The starting design is an antibody Fv modelled against an antitoxin Xre/MbcA/ParS-like toxin-binding domain-containing protein from Cyanobacteriota, where it sits across helices and an adjoining loop. All structures and binding effects described here are inferred by computation, not observed.

Target sequence, possibly one domain of the protein: MVLLKAVRRAGEELGLKPQEIDQAIGKRARYSSSERLPKGNNRNFVRQMKVQIQSSMDPHTQQMMIASVLRLHRSLSALVGGDITLMRHWMATANRHTGGVPREQLQDPGQLVKLVQYLDAMRGRP

Starting design: VH: QVQLKESGPGLVAPSQSLSITCTVSGFSLTRYYVHWVRQPPGKGLEWLGVIDTDGDTAYNSALMSRLSINRDNSKSQVFLKLNSLQTDDTAIYYCAREGEGFPFAFKYWGQGTLVTVSA VL: DIQMTQSPASLSASVGETVTITCRASENIGRILAWYQHKQGKSPQLLVYNADFLAEGVPSRFSGSGSGTQFSLKINSLQPEDFGSYYCQHFGNSSFTFGGGTKLEIK

Co-folded model of the target and the binder:
Amino acid sequence: MVLLKAVRRAGEELGLKPQEIDQAIGKRARYSSSERLPKGNNRNFVRQMKVQIQSSMDPHTQQMMIASVLRLHRSLSALVGGDITLMRHWMATANRHTGGVPREQLQDPGQLVKLVQYLDAMRGRP
Amino acid sequence: QVQLKESGPGLVAPSQSLSITCTVSGFSLTRYYVHWVRQPPGKGLEWLGVIDTDGDTAYNSALMSRLSINRDNSKSQVFLKLNSLQTDDTAIYYCAREGEGFPFAFKYWGQGTLVTVSA
Amino acid sequence: DIQMTQSPASLSASVGETVTITCRASENIGRILAWYQHKQGKSPQLLVYNADFLAEGVPSRFSGSGSGTQFSLKINSLQPEDFGSYYCQHFGNSSFTFGGGTKLEIK
């Protein structure tokens, strides 16, 4: 899907690991890769239960998350003139006005919206 | 409440090394970059270098062969070391933290500490 | 390398006047520019960031403008406490760069 490739590229430029990008957009493929907690005492089962963590996201919310990450990337890129180092710098440091570290906030739809709104205000201020 | 405070030696002889400690409070060194800036007497502000949230550093290219920046997160301290001192290293030395939301400017500054390099 | 050229180097004005200080970048820096006030014996104080955003607690008589390569700091209705030095600053290419400064003396 063209949007998945675009959002993964945007996430990389924002300084996210592939796992962080995929988690933010609810990508199912990640949770199927390995196995588990024991349902008895088997350590392989313990690892497998961690992997079975449900990451499914309804399609509407997933599309909103993808669009918001792409918008975040575009707004941040516009602020810093496409400088990937400055984008990653902004993502890595805490922002009192959005309530956390942007790289961590990206995982939550409400916090991600705050990031986008903050950046749009930074660009649109007279 | 965000605070930064520099502690340095005051007077140092040429060819020796300068060590300055920046003690911070009100924030974690793992969440904000900390920078060093100096001002020689009668001159402007000069950026020296930065330590990022992961502990990686970048330096002013004119000084990078003589500078190092380190930290101790558990003590909330950032350290500046400048080797092979010359008299034109005499300056007020500041540590500074970036602002929130626009981390490309210095919102919080220490009081500064004067270091004089003199025989 | 980006060079920041600040002018004038020094300026005298009376209380109540309006003054403008300029900063030019050697290439397009977008809006990644800040202004500081530095009074003798004190730490620098951030006045403006992102070219025209007023920092918290800074009087509204200060304002920034510009984008790209040319930027200005304007001080309306000068007060006695506004004397001191003013610096522009850009961040790019993994380094911070200050302008040469403007010394403002109030008559």

Heavy- and light-chain residues carry the prefixes H: and L:, and target residues have none. Numbering is sequential along each chain. In CDR-H3, H:Glu98 hydrogen-bonds to His89, the backbone of H:Gly101 bonds to Trp90, and H:Phe102 and H:Phe104 lie against hydrophobic helix residues. CDR-H1 reaches the loop around Ala94, while the light chain touches Val80, Leu86, His89, Met122 and Arg125. Each variant is built on and compared with the template, the best design so far.

The first variant pairs H:K107R with L:N93D. H:Lys107 sits near the like charge of Arg96, and L:Asn93 grazes Asp83. Predicted affinity is much lower, and no reliable pose emerges. Arginine keeps one possible repulsion and aspartate may add another, though their effects cannot be separated.

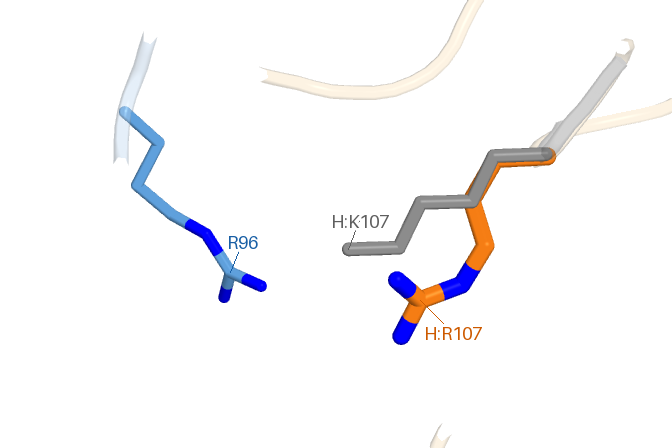
H:K107R beside Arg96, with the old side chain gray, the new one orange and target residues blue. Only one of the repeated predictions is pictured each time, with dashes for its possible hydrogen bonds; a bond that most other predictions lack is treated as absent in the text.

Next come H:R31T and H:G101T. H:Arg31 rests on Ala94 and shares a backbone hydrogen bond with it, while H:Gly101 provides the backbone bond to Trp90. The calculation strongly disfavors the pair and cannot place it with confidence. A β-branched threonine might restrict the CDR-H3 backbone, or the shorter residue at H:31 might lose packing.

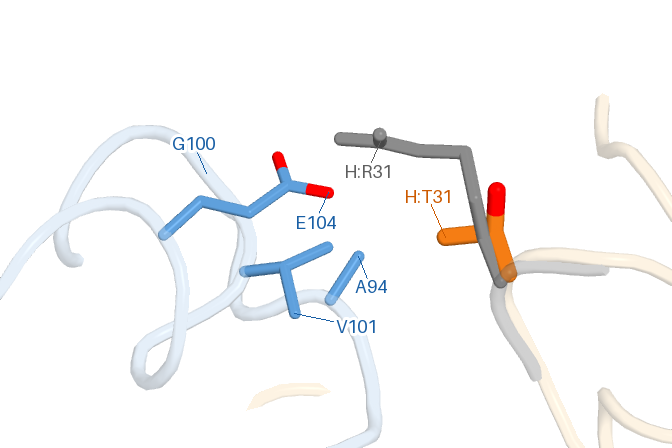
H:R31T, overlaid on the template's pose, with Ala94, Val101 and Glu104.

L:F53L and L:N93F replace a CDR-L2 ring lying on Met122 and Arg125 and the asparagine at the edge of Asp83. This variant underperforms badly in silico, leaving its contacts uncertain. A bulky nonpolar ring could be a poor neighbor for the Asp83 carboxylate, but the leucine may also contribute.

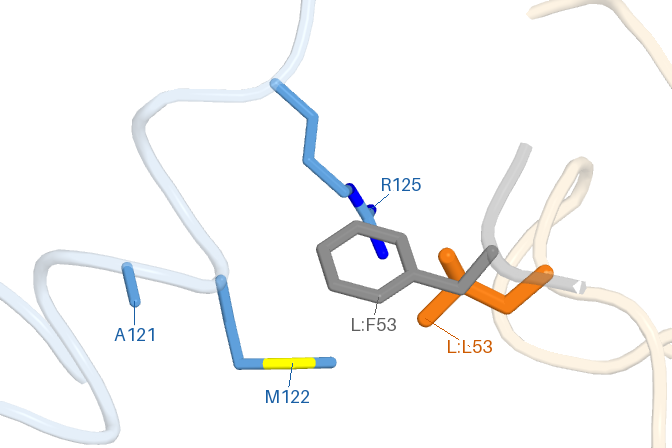
L:F53L with Ala121, Met122 and Arg125.

H:E98D shortens the glutamate that packs and hydrogen-bonds against His89, and L:F53R puts a cation in place of the ring on Met122 and Arg125. The modelled interface deteriorates sharply, with no dependable pose. Aspartate may fall short of His89, and the new arginine may be repelled by Arg125.

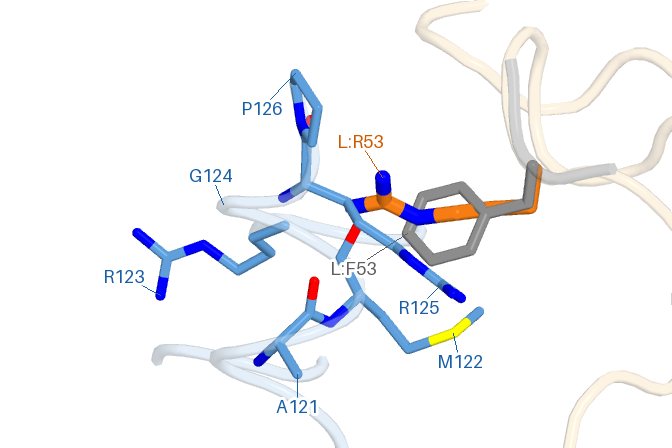
L:F53R, overlaid on the template's pose, with Met122, Arg123 and Arg125.

H:G101Y adds a ring to the position whose backbone bonds to Trp90, while L:R31A trims a CDR-L1 arginine that only brushes Arg125. The combination is computed to be highly unfavorable, and its placement is unresolved. Since the arginine makes so little contact, crowding by tyrosine is the more plausible cause.

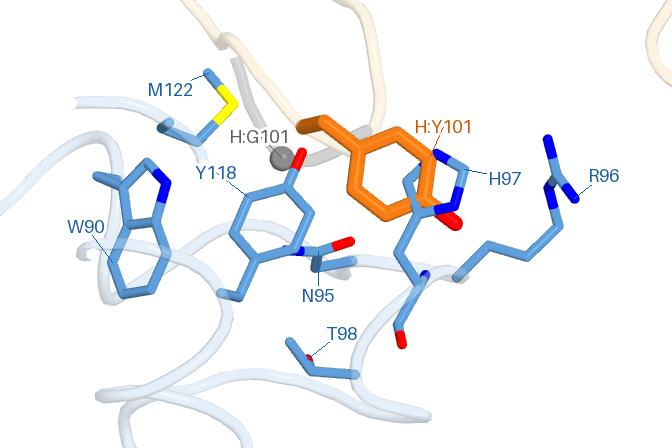
H:G101Y, overlaid on the template's pose, with Trp90, Asn95, His97 and Tyr118.

H:G101K and H:F102V change neighbors in CDR-H3, the glycine bonded to Trp90 and the phenylalanine lying on Met122. Predicted affinity falls steeply, and the model settles on no clear pose. Lysine would bring positive charge toward Arg96, and valine would cover less hydrophobic surface; either could be costly.

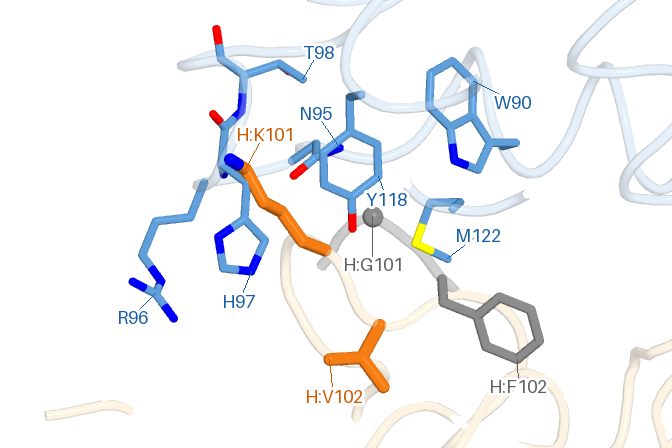
H:G101K and H:F102V, overlaid on the template's pose, with Trp90, Arg96, Tyr118 and Met122.

Another variant combines H:R31S, H:Y33L, H:P103A and L:I29K. H:Arg31 contacts Ala94, H:Tyr33 packs against His89 and Thr93, H:Pro103 meets His89 and Trp90, and L:Ile29 has no lasting target contact. The set is heavily disfavored by the calculation. With no trustworthy pose, the loss cannot be traced to one replacement, although thinner packing around His89 is a candidate.

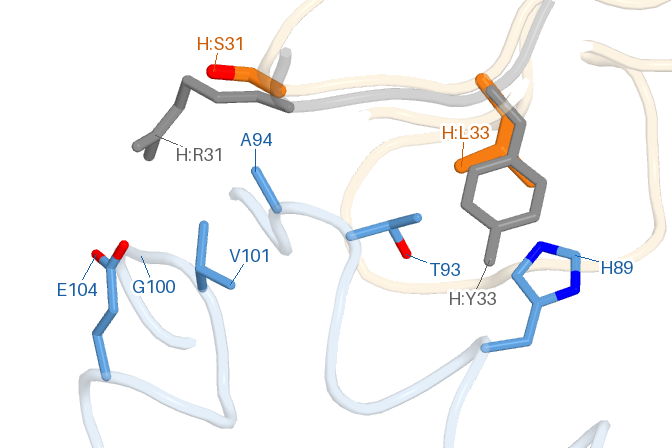
H:R31S and H:Y33L, overlaid on the template's pose, with His89, Thr93 and Ala94.

H:Y32S, H:E100N, H:F104N and L:D52L are made together. H:Tyr32 lies on Ala94, H:Glu100 on Asn95 and Arg96, and H:Phe104 on Val80, Leu86 and His89, while L:Asp52 skims Arg125. In silico, the variant underperforms by a wide margin and finds no convincing pose. It gives up aromatic packing and acids near target arginines, and asparagine seems ill suited to the Val80 and Leu86 patch.

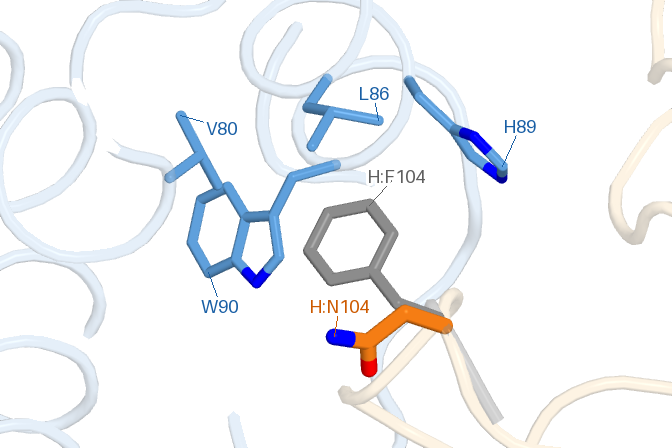
H:F104N, overlaid on the template's pose, with Val80, Leu86, His89 and Trp90.

H:K107D reverses the charge near Arg96, and L:N50L replaces an asparagine in faint contact with Leu79 and Met122. Predicted affinity is far lower, with no secure placement. Both replacements look complementary to the target, so the contacts do not explain this result.

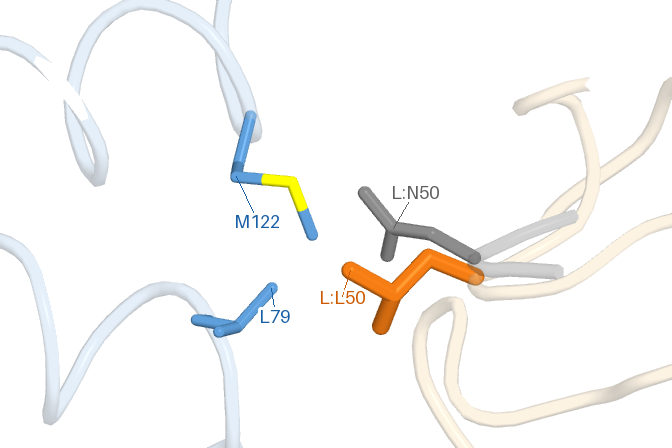
L:N50L, overlaid on the template's pose, with Leu79 and Met122.

H:Y33M and L:F91L each exchange a ring for an aliphatic side chain. H:Tyr33 packs on His89 and Thr93, and L:Phe91, in CDR-L3, on Leu86 and His89. The modelled interface deteriorates greatly, and the pose is uncertain. Removing both rings may leave His89 poorly supported, but the pair does not show which matters more.

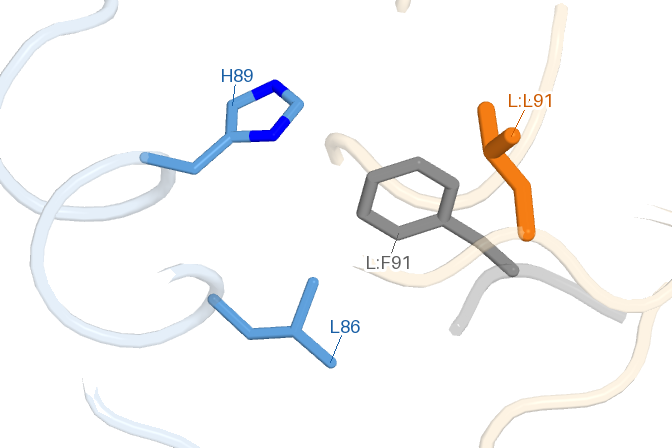
L:F91L, overlaid on the template's pose, with Leu86 and His89.

L:F91L is then paired with H:G101D, changing the ring on Leu86 and His89 along with the glycine bonded to Trp90. Predicted affinity is higher, and this variant becomes the template. H:Asp101 forms a salt bridge with Arg96, packs and hydrogen-bonds against His97, and bonds through its backbone to Tyr118. L:Leu91 keeps only the Leu86 contact. Backbone hydrogen bonds also appear from H:Glu100 to Arg96 and from L:Asn93 to Asp83, while H:Pro103 leaves His89 and L:Phe53 leaves Arg125.

A compact acid probably suits this polar, basic site better than the threonine, tyrosine or lysine tried earlier, although it is not tested alone. Leucine at L:91 is evidently tolerated here, which casts suspicion on H:Y33M in the preceding variant.

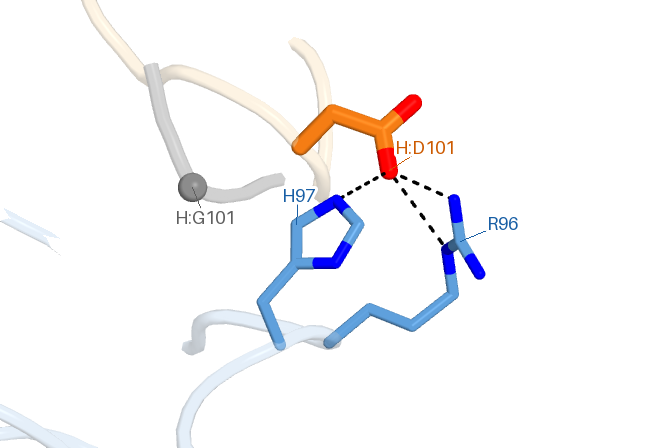
H:G101D with Arg96 and His97, the old binder overlaid on the new pose.

The next variant carries H:E100D, H:P103E, L:I32F and L:F53N. In the template, H:Glu100 packs and backbone-bonds to Arg96, H:Pro103 touches Trp90, L:Ile32 touches Leu79, and L:Phe53 lies on Met122. The calculation favors the set, and all four are carried forward. H:Asp100 packs on Asn95 and Arg96, forming a salt bridge with the arginine and a hydrogen bond to its backbone. H:Asp101 gives up its salt bridge, its His97 hydrogen bond and its backbone bond to Tyr118, but gains hydrogen bonds to Trp90 and Asn95. L:Phe32 covers Val80 and Leu86, and H:Arg31 gains Val101. Neither H:Glu103 nor L:Asn53 holds a steady contact in this model.

The gain may come from sharing the polar loop between adjacent aspartates and adding a ring to the hydrophobic patch. The old proline and L:Phe53 prove dispensable in this setting.

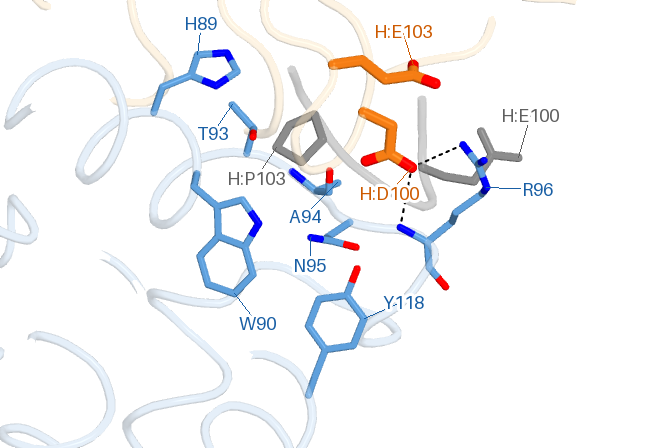
H:E100D and H:P103E with His89, Trp90, Asn95 and Arg96.

H:T53S removes a methyl group from the CDR-H2 threonine on Ala92. It comes with H:D101Y, replacing an aspartate that now hydrogen-bonds to Trp90, Asn95 and Tyr118 and packs against His97. The pair is computed to be very unfavorable and yields no reliable pose. Tyrosine probably cannot fit or reproduce that network, consistent with its earlier appearance here, though serine may share the blame.

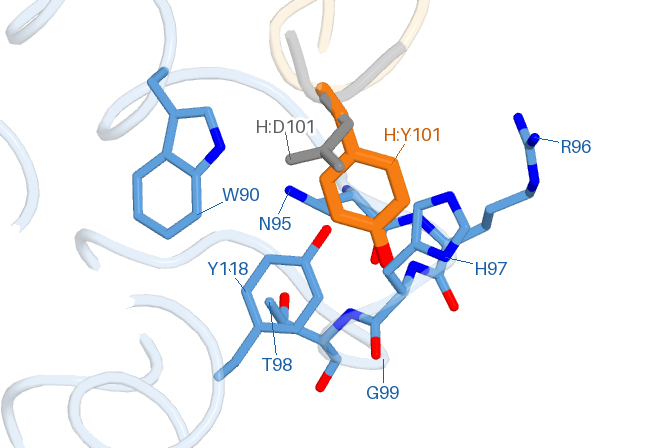
H:D101Y, overlaid on the template's pose, with Trp90, Asn95, His97 and Tyr118.

H:A58T changes a CDR-H2 residue with no regular target contact, and L:F96W enlarges a CDR-L3 ring that just reaches Thr85. The variant outperforms the template in silico and takes its place. L:Trp96 packs against Thr85, while H:Thr58 still makes no steady contact. The larger indole plausibly closes a gap, but an indirect effect of threonine cannot be excluded.

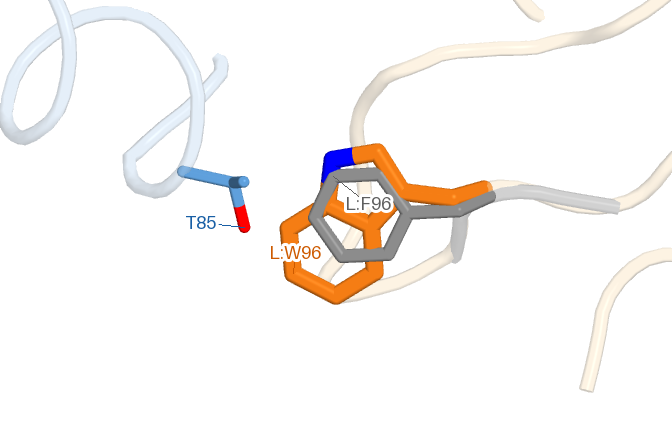
L:F96W beside Thr85.

H:D100E lengthens the acid that packs on Asn95 and pairs with Arg96, and L:N93S shortens the residue whose backbone bonds to Asp83. Predicted affinity is essentially unchanged, so the template stays. H:Glu100 keeps the bond to the Arg96 backbone and packs on Ala94 but lacks the salt bridge. L:Ser93 adds a side-chain hydrogen bond to Asp83, and Thr93 packing passes from H:Tyr32 to H:Tyr33. The gains and losses may simply cancel.

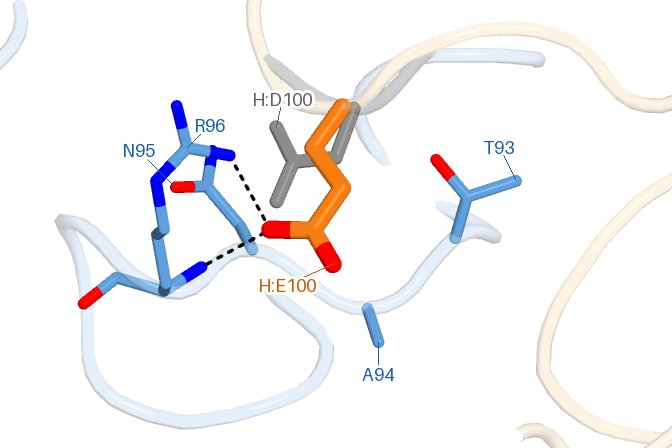
H:D100E with Thr93, Ala94, Asn95 and Arg96.

H:R31L replaces the arginine that backbone-bonds to Ala94 and packs on Ala94 and Val101, while H:D100K reverses the charge paired with Arg96. The modelled interface deteriorates severely, and no credible pose remains. Turning a salt bridge into a repulsion is the likeliest reason, although every variant that replaces H:Arg31 also fares poorly.

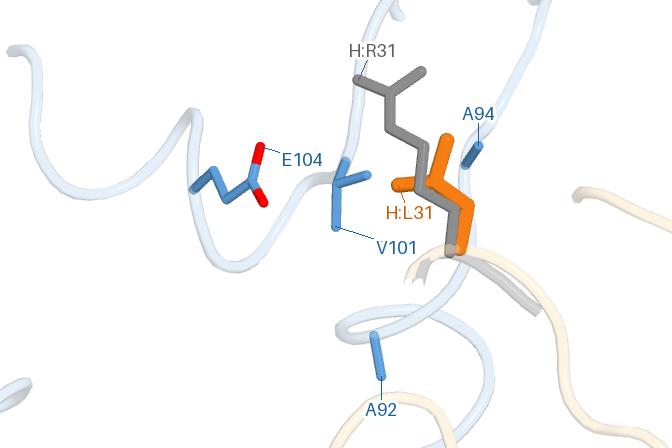
H:R31L, overlaid on the template's pose, with Ala92, Ala94, Val101 and Glu104.

The best design overall carries H:A58T, H:E100D, H:G101D, H:P103E, L:I32F, L:F53N, L:F91L and L:F96W. The calculation favors it strongly over the start and places its interface with confidence.

Final design: VH: QVQLKESGPGLVAPSQSLSITCTVSGFSLTRYYVHWVRQPPGKGLEWLGVIDTDGDTTYNSALMSRLSINRDNSKSQVFLKLNSLQTDDTAIYYCAREGDDFEFAFKYWGQGTLVTVSA VL: DIQMTQSPASLSASVGETVTITCRASENIGRFLAWYQHKQGKSPQLLVYNADNLAEGVPSRFSGSGSGTQFSLKINSLQPEDFGSYYCQHLGNSSWTFGGGTKLEIK

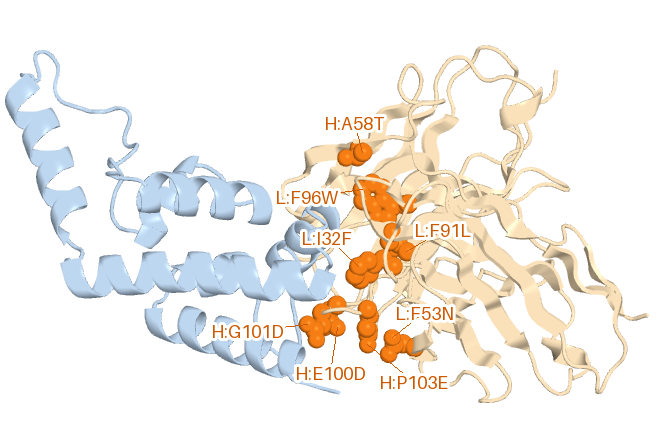
The final complex, with the target pale blue, the binder pale orange and side chains that differ from the start as orange spheres.

On this target, the predictions favor an acidic CDR-H3 facing the loop around Arg96. H:100 accepts aspartate or glutamate, and H:101 does best with aspartate, bonded to Trp90, Asn95 and Tyr118. In the final model, both H:Asp100 and H:Glu103 form salt bridges with Arg96. H:Glu98 holds His89 alongside H:Tyr33, and H:Asp54, never varied, pairs with Lys17 and Arg103.

On the helices, the predictions favor aromatic packing. H:Phe102 nestles among Leu76, Leu79, Val80, Trp90, Leu119 and Met122, while H:Phe104 and L:Phe32 cover Val80 and Leu86. At the rim, L:Trp96 and L:Ser94 meet Thr85, asparagine or serine at L:93 bonds to Asp83, and H:Arg31 and H:Tyr32 rest on Ala94.

The calculations argue against lysine at H:100 or H:101, bulky rings at H:101, an acid or ring at L:93, and shrinking H:Tyr33, H:Phe102 or H:Phe104. H:Lys107 remains near Arg96, yet neither variant replacing it is favored. Because every variant combines replacements, these preferences are firmer for the combinations than for any single residue.